A nanobody against a putative pterin-4-alpha-carbinolamine dehydratase

The starting design is a nanobody that sits across a set of strands and a neighboring loop on its target, a putative pterin-4-alpha-carbinolamine dehydratase. All structures and binding outcomes here are computed, and none has been measured.

Target sequence: MSHKLTGSARETALAGLPGWTDVPGRNAMTKSFKFADFNAAFGFMTRVALAAEKANHHPEWFNVYNRVEVILSTHDSGGVTDKDIALAQFMESVSGG

Starting nanobody: QVQLVESGGGLVQAGGSLRLSCAASGFTVGEATMGWYRQAPGKEREFVAAILGIMGSIYYADSVKGRFTISRDNAKNTVYLQMNSLKPEDTAVYYCAVKLYLDLGGKRAQEYWGQGTQVTVSS

The predicted pose of the binder on its target:
């Protein structure tokens, strides 16, 4: 069972993820990704989708052309957990290429 | 330059309505995370409402849910807060704010705030 990150644990996790911020009014974290073109954005989403399915943990996300807007939260836990942090870290690892 | 200019505040009786506007320049409202916040005298600034990015997801503080509505007009580059059924406890300075990402990939974020507009709700 994943536990919600609170207090300093949450602050530390987000400090390691530049560009990720809390969603105002919801226990969730968000980042907007901007790519050079649609191929890069869709490739990013495809690579993330495979990792998300393997982890059985999926983002709320939206794509328009070269933009991907992401929201992460663990619905069963009511907020951000280590699963969300891990998926965000993976997104960062593949967003550059 | 990024600028946010709030307007529409004023004095209103309890049960009344006001519509706040936040005119933005220096960025595209429809692509940004825009929020309304408020601060009553002697209290911490608190979240009121937000509208996120291109997707346009909307979030409200519990204290205003069902009474306040955030919206935006991308053609006018403006965000609105429709405040209905106002209560004396809604009395505060209301601020709009934006978080912008400065790089491709969104690794650096910067927050910008307006000067605020006073809302006073009399009983």
């Amino acid at each position: 069972m994943s536990h919600k990150l609170t207090g300093s644990a949450r602050e530390t996790a987000l400090a390691g993820l530049p560009g990720w911020t809390d969603v105002p009014g919801r226990n969730a974290m968000t980042k907007s990704f901007k790519f050079a073109d649609f191929n890069a954005a869709f490739g990013f989403m495809t690579r993330v989708a495979l990792a998300a399915e393997k982890a059985n943990h999926h983002p709320e996300w939206f794509n328009v052309y070269n933009r991907v807007e992401v929201i992460l939260s663990t619905h069963d836990s009511g907020g951000v957990t280590d699963k969300d942090i891990a998926l965000a870290q993976f997104m960062e690892s593949v967003s550059g290429g | 330059q990024v600028q946010l200019v709030e307007s529409g505040g004023g004095l209103v009786q309890a049960g009344g309505s006001l519509r706040l506007s936040c005119a933005a320049s220096g960025f595209t409202v429809g692509e940004a995370t825009m929020g309304w916040y408020r601060q009553a005298p002697g209290k911490e600034r608190e979240f009121v409402a937000a509208i996120l990015g291109i997707m346009g997801s909307i979030y409200y503080a519990d204290s205003v849910k069902g009474r306040f509505t955030i919206s935006r007009d991308n053609a006018k580059n403006t965000v609105y807060l429709q405040m209905n059924s106002l209560k004396p406890e809604d009395t505060a300075v209301y601020y709009c704010a934006v978080k912008l990402y400065l790089d491709l990939g969104g690794k650096r974020a910067q927050e910008y705030w307006g000067q605020g507009t006073q809302v006073t709700v009399s009983s």

Numbering runs sequentially along each chain, without an antibody scheme. In the nanobody's CDR2, I54 and M55 lie against the target's F62 and hydrogen-bond through their backbones to its E69. Nanobody residues F47, A50, L52 and Y59 cover the target loop from V23 to R26, with Y59 hydrogen-bonding to R26. In CDR1, E31 forms a salt bridge with the target's R67, while CDR3 reaches target G19 and T21.

Mutations are always in the nanobody. Each variant is made from, and compared with, the best design so far, called the parent sequence.

What does E31N+Y101I do? The pair is predicted to be neutral. In CDR1, N31 gives up the salt bridge to the target's R67 and only grazes E69. In CDR3, I101 leaves target G19 and brushes S32. Neither original contact seems essential, and the parent sequence stays.

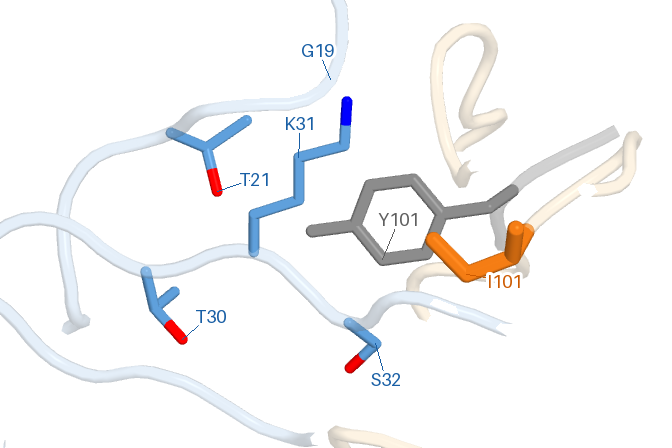
Y101I near target G19, T21 and S32, with the old side chain in gray, the new one in orange and target residues in blue. Each close-up shows one of several predicted models, with close polar atoms joined by dashes; the discussion ignores those that don't recur across predictions.

How does A50V+L52R fare? Predicted affinity is much lower. These CDR2 positions originally rest on the target's P24 and V23, and the variant cannot be placed reliably. Extra bulk or a charge may fit poorly against that nonpolar patch, though the two effects cannot be separated.

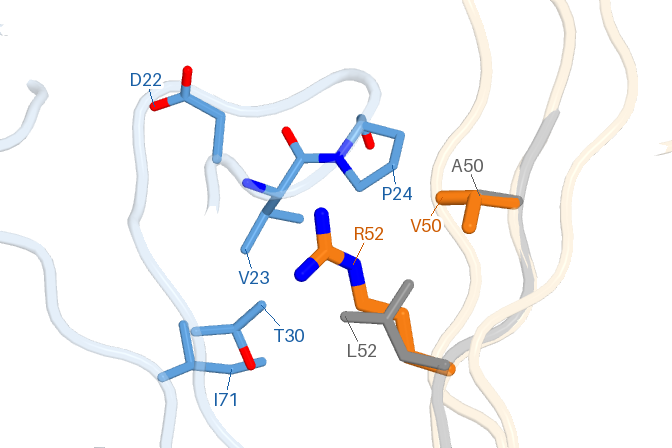
L52R and A50V near target V23 and P24, with the variant laid onto the earlier design's pose.

What about Y59D+Y101R? Computed binding goes down. The tyrosines lie against the target's V23 and R26 in CDR2 and its G19 in CDR3, and with both replaced the pose becomes uncertain. Charged side chains may be poor substitutes for those broad rings.

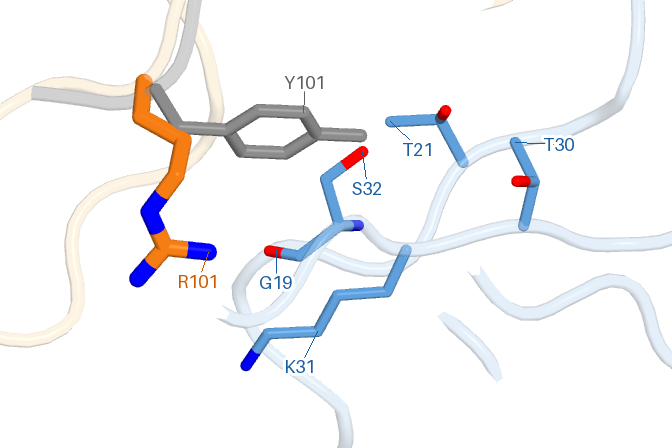
Y101R near target G19, T21 and K31, with the variant laid onto the earlier design's pose.

What happens with Y59L+G106E? It is predicted to be deleterious, and no dependable pose emerges. Leucine lacks the ring that Y59 lays against target V23 and R26, while glutamate adds charge where CDR3's G106 just skims target P18. Either could be responsible.

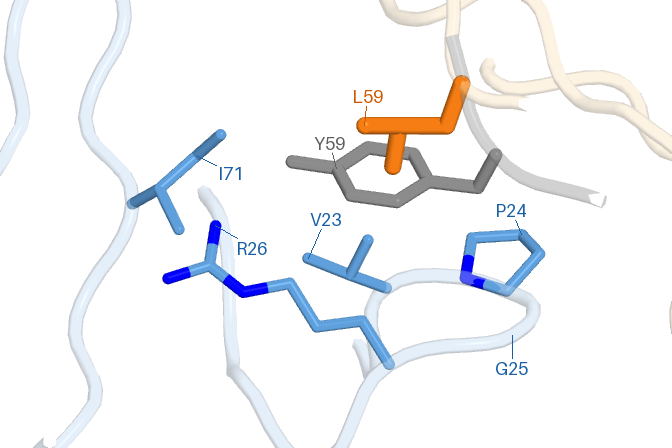
Y59L beside target V23, G25 and R26.

How does L52F+Y59R compare? Predicted affinity is lower. Both original CDR2 side chains meet the target's V23, and the new contacts cannot be read with confidence. Phenylalanine might crowd the site, and arginine would bring a positive charge close to the target's R26.

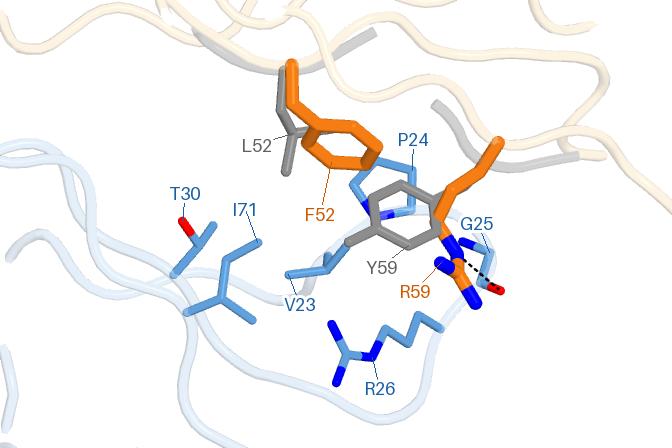
Y59R and L52F near target V23, P24 and R26.

And S57I+Y101E? This pair is predicted to be harmful, with the binding pose unresolved. In CDR2, S57 has only a glancing contact with target I71 to lose. Glutamate may be a poor replacement for the ring on target G19, but the branched isoleucine could also matter.

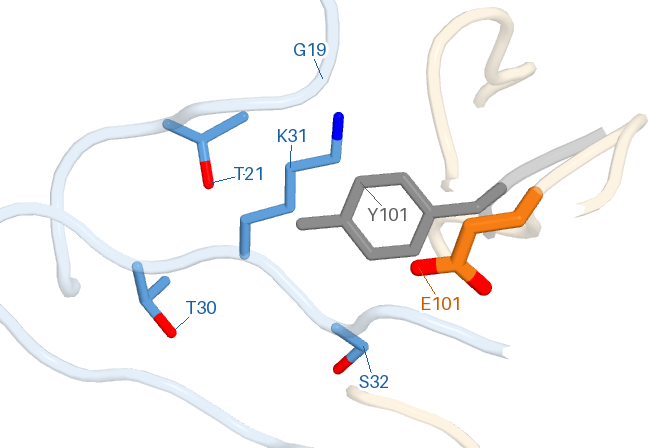
Y101E near target G19, T21 and S32.

What is the effect of G53N+Y101F? It is predicted to be harmless, with no gain either. In CDR2, N53 rests against the target's E69, which glycine hardly reaches, and nanobody M55 picks up target I71. F101 keeps the contact with target G19, suggesting that the tyrosine hydroxyl matters little here. The starting design remains the parent sequence.

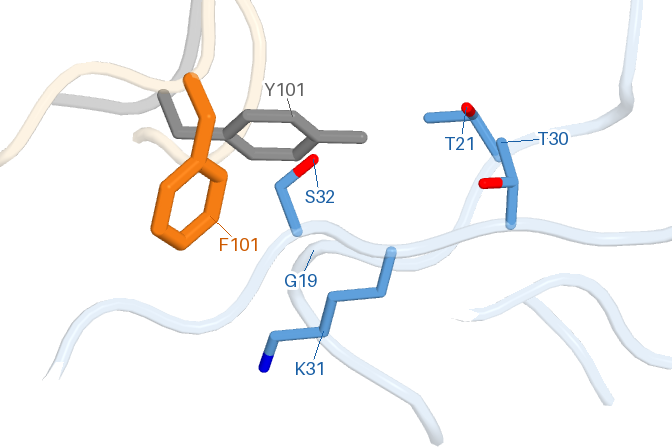
Y101F near target G19, T21 and S32.

Where does M55L+L104S land? Computed binding falls, and the variant has no well-defined placement. M55 lies on the target's F62, whereas L104 in CDR3 has no consistent target contact. Branched leucine may fit less well than methionine, although an indirect effect on the shape of CDR3 is also possible.

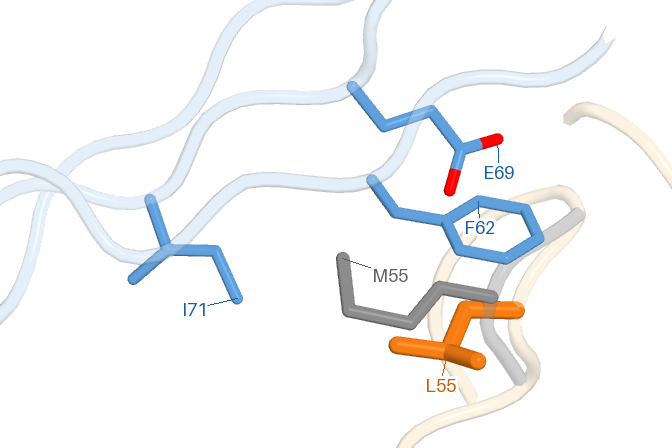
M55L near target F62, E69 and I71.

What comes of Y59F+G106A? The pair is predicted to be deleterious, again without a trustworthy pose. The changes are small: a hydroxyl is removed beside target R26 and a methyl is added near target P18. Losing a hydrogen bond or stiffening CDR3 could contribute, but the contacts do not settle it.

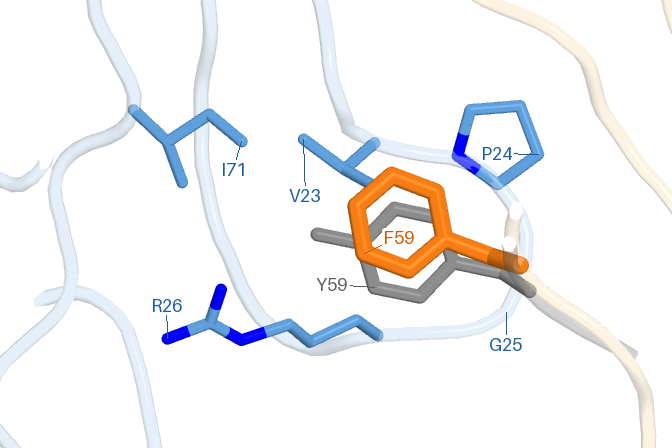
Y59F beside target V23, G25 and R26.

What does M55R+Y101W do? Predicted affinity is higher, and this variant becomes the parent sequence. R55 keeps methionine's contact with target F62 and the backbone hydrogen bond to E69, whose negative charge may suit arginine. The larger ring of W101 covers target P18 as well as G19. Either mutation could supply the gain. Nanobody Y59 loses its hydrogen bond to target R26, so that bond appears dispensable.

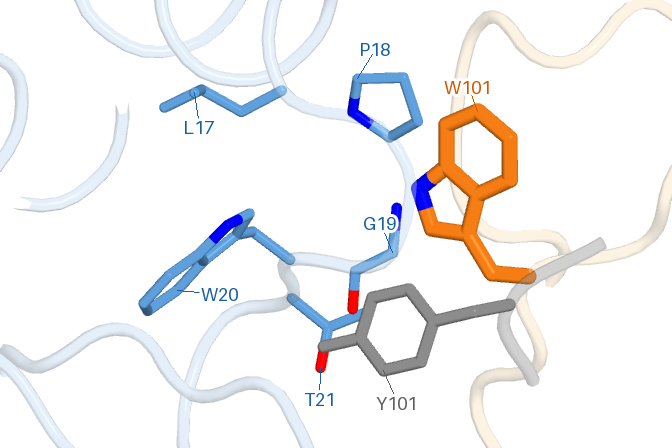
Y101W near target P18, G19 and W20, with the old binder laid onto the new pose.

How does S57P+K107R fare? It is predicted to be beneficial, and both mutations carry forward. P57 lightly touches target I71, where serine by now has no stable contact. In CDR3, position 107 trades a faint contact with target A15 for one with P18. These touches explain little, but nanobody I54 gains target V64, so proline may help hold CDR2 in a useful shape.

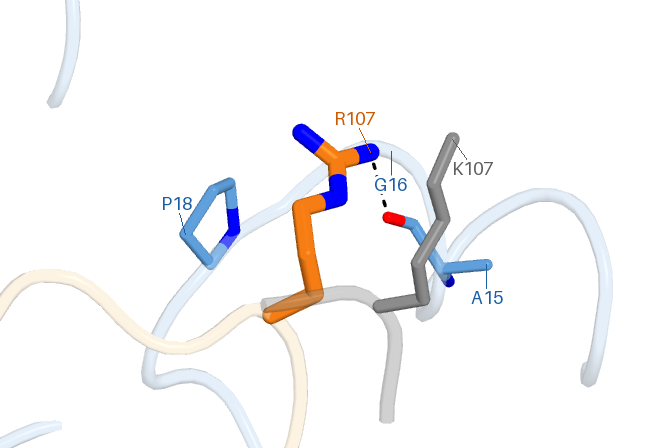
K107R near target A15, G16 and P18.

What about I54L+R55M? Computed binding goes down sharply. I54 nestles among the target's F62, V64, R67 and E69, but leucine retains only V64 and the backbone hydrogen bond to E69. M55 still meets F62 but loses its own backbone bond to E69. The tip of CDR2 seems sensitive to side-chain shape, although the two mutations share the blame.

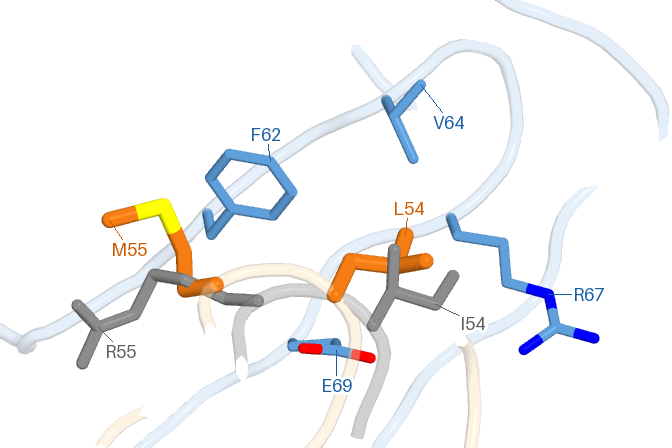
I54L and R55M against target F62, V64, R67 and E69.

What happens with R55N+Y59R? The pair is predicted to be strongly deleterious, leaving no convincing pose. Asparagine is probably too short to cover target F62 as arginine does, and Y59R removes the ring from target V23 and R26. Both sides of the CDR2 contact may suffer at once.

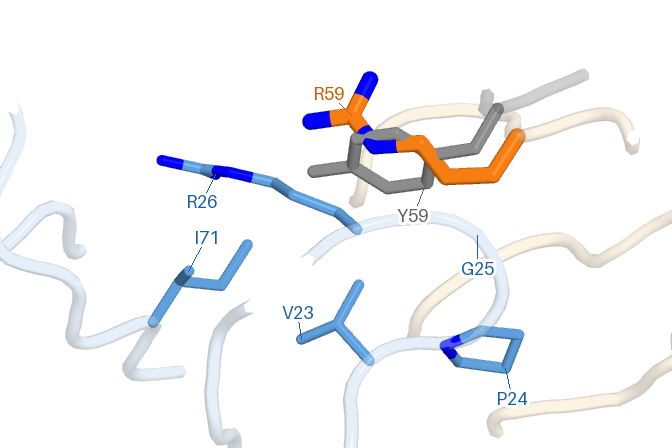
Y59R beside target V23, G25 and R26.

What does T33I do on its own? Predicted affinity is much higher, giving a new parent sequence. This CDR1 position touches the target's P24 before and after, but isoleucine replaces a hydroxyl with hydrocarbon, which probably suits the proline ring better. Nanobody W101 also shifts from target P18 to K31 and S32, so some of the benefit may come from reseating CDR3.

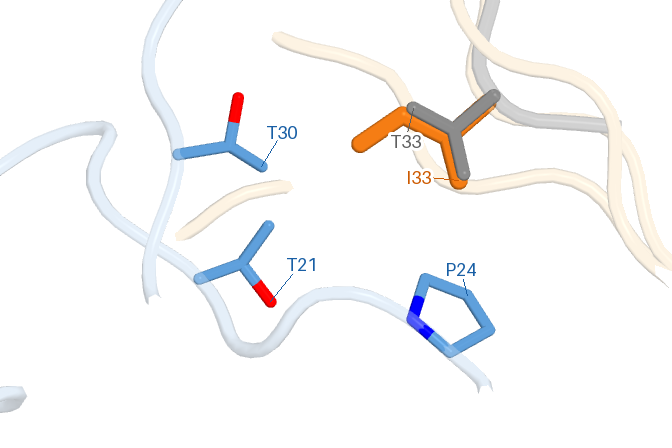
T33I near target T21, P24 and T30.

How does G106D+A109I compare? It is predicted to be helpful, and both CDR3 mutations are kept. D106 settles against target P18, which glycine only skims, and makes a backbone hydrogen bond to K31. I109 covers target G19 and T21, where alanine scarcely reaches T21. Nearby, nanobody D103 forms a salt bridge with target K34, and R107 contacts K31 and hydrogen-bonds to the S32 backbone. Together, the mutations appear to seat CDR3 more fully along this strand.

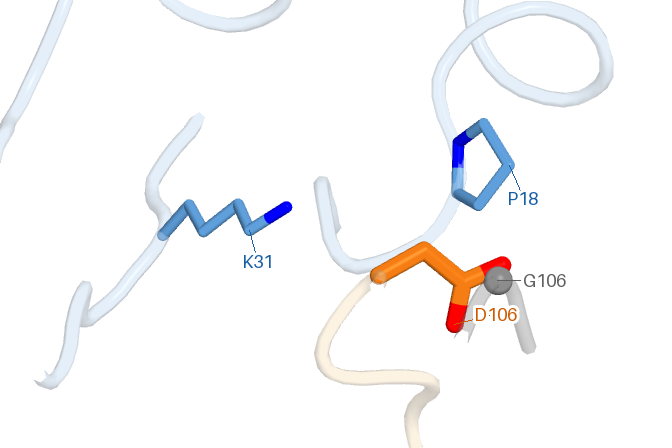
G106D near target P18 and K31, with the old binder laid onto the new pose.

What is the effect of D106L+R107L? Computed binding goes down. The leucines only graze the target around P18, G19 and K31, and the hydrogen bonds from D106 to target K31 and from R107 to target S32 disappear. Nanobody W101 also loses target T30, and D103 loses its salt bridge. This polar stretch seems poorly served by two hydrophobic side chains.

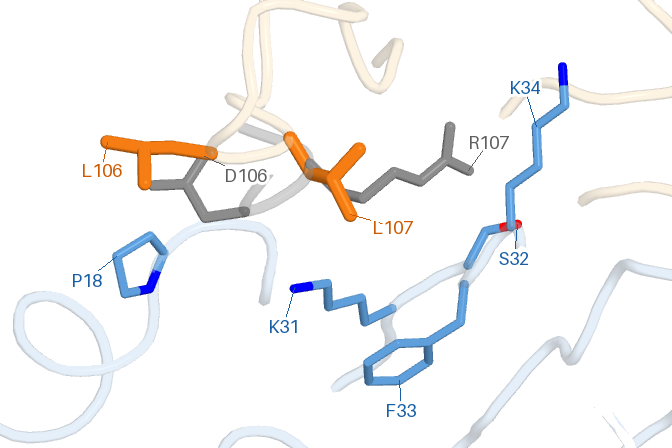
R107L and D106L near target P18, K31, S32 and K34.

And I54Y+R107N? Predicted affinity is lower. Y54 keeps all of isoleucine's target partners, and Y59 regains its hydrogen bond to target R26. N107, however, loses arginine's hold on target S32 and K34 and just brushes G19 and K31, while nanobody D106 lets go of P18 and K31. The contacts point toward the shorter side chain at 107, though a cost from tyrosine cannot be excluded.

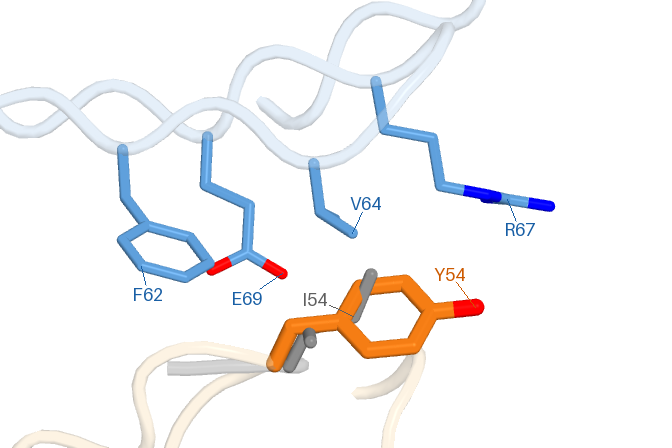
I54Y against target F62, V64, R67 and E69.

Where does W101Y+D106Q land? It is predicted to be neutral, so the parent sequence stays. Y101 loses tryptophan's contacts with target T30 and K31 but hydrogen-bonds to the backbones of both G19 and S32. Q106 keeps the backbone bond to target K31 and trades P18 for K34. Nanobody D103 loses its salt bridge, and R107 shifts toward target P18 and G19. The gains and losses seem to balance.

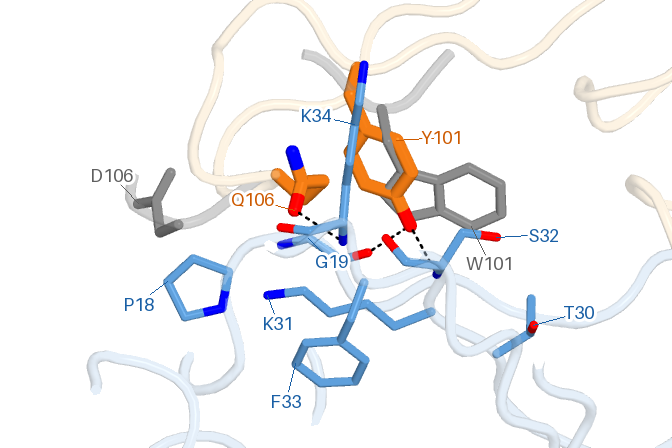
W101Y and D106Q near target G19, K31, S32 and K34.

The best design overall carries T33I+M55R+S57P+Y101W+G106D+K107R+A109I. Its predicted affinity is much higher than that of the starting design, and its interface is modelled with confidence.

Final nanobody: QVQLVESGGGLVQAGGSLRLSCAASGFTVGEAIMGWYRQAPGKEREFVAAILGIRGPIYYADSVKGRFTISRDNAKNTVYLQMNSLKPEDTAVYYCAVKLWLDLGDRRIQEYWGQGTQVTVSS

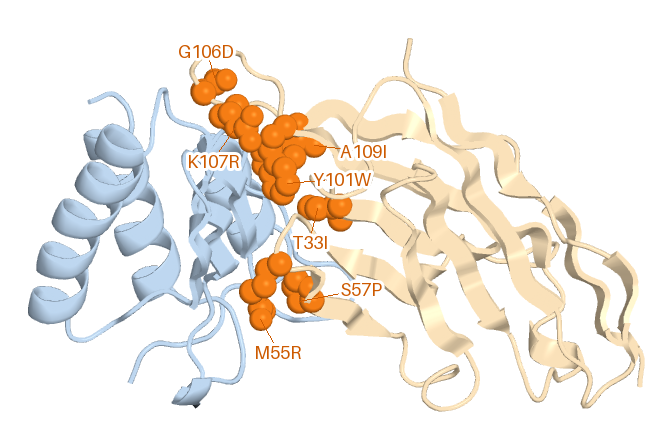
The whole final complex, with the target in pale blue, the nanobody in pale orange and side chains that differ from the start as orange spheres.

Around the target's V23 and P24, the predictions favor a close nonpolar fit. Isoleucine at nanobody position 33 is the only mutation shown to help alone, and it joins F47, A50, L52 and Y59 on this loop. Every variant that replaces L52 or Y59 has lower predicted affinity, though each also carries another mutation. Against the target's F62, V64 and E69, the favored arrangement is I54 beside a long side chain at 55, preferably arginine, with both backbone hydrogen bonds intact and proline at 57.

Along the target's G19, T21 and K31 to K34, the predictions favor an aromatic ring at nanobody position 101, a polar residue such as aspartate or glutamine at 106, arginine at 107 and isoleucine at 109. The salt bridges from nanobody E31 and D103 look less important, since each is lost in a variant predicted to be neutral. On the evidence of paired mutations, the things to avoid are added bulk or charge at 50 and 52, replacement of I54 or Y59, leucine or asparagine at 55 or 107, and a charge at 101.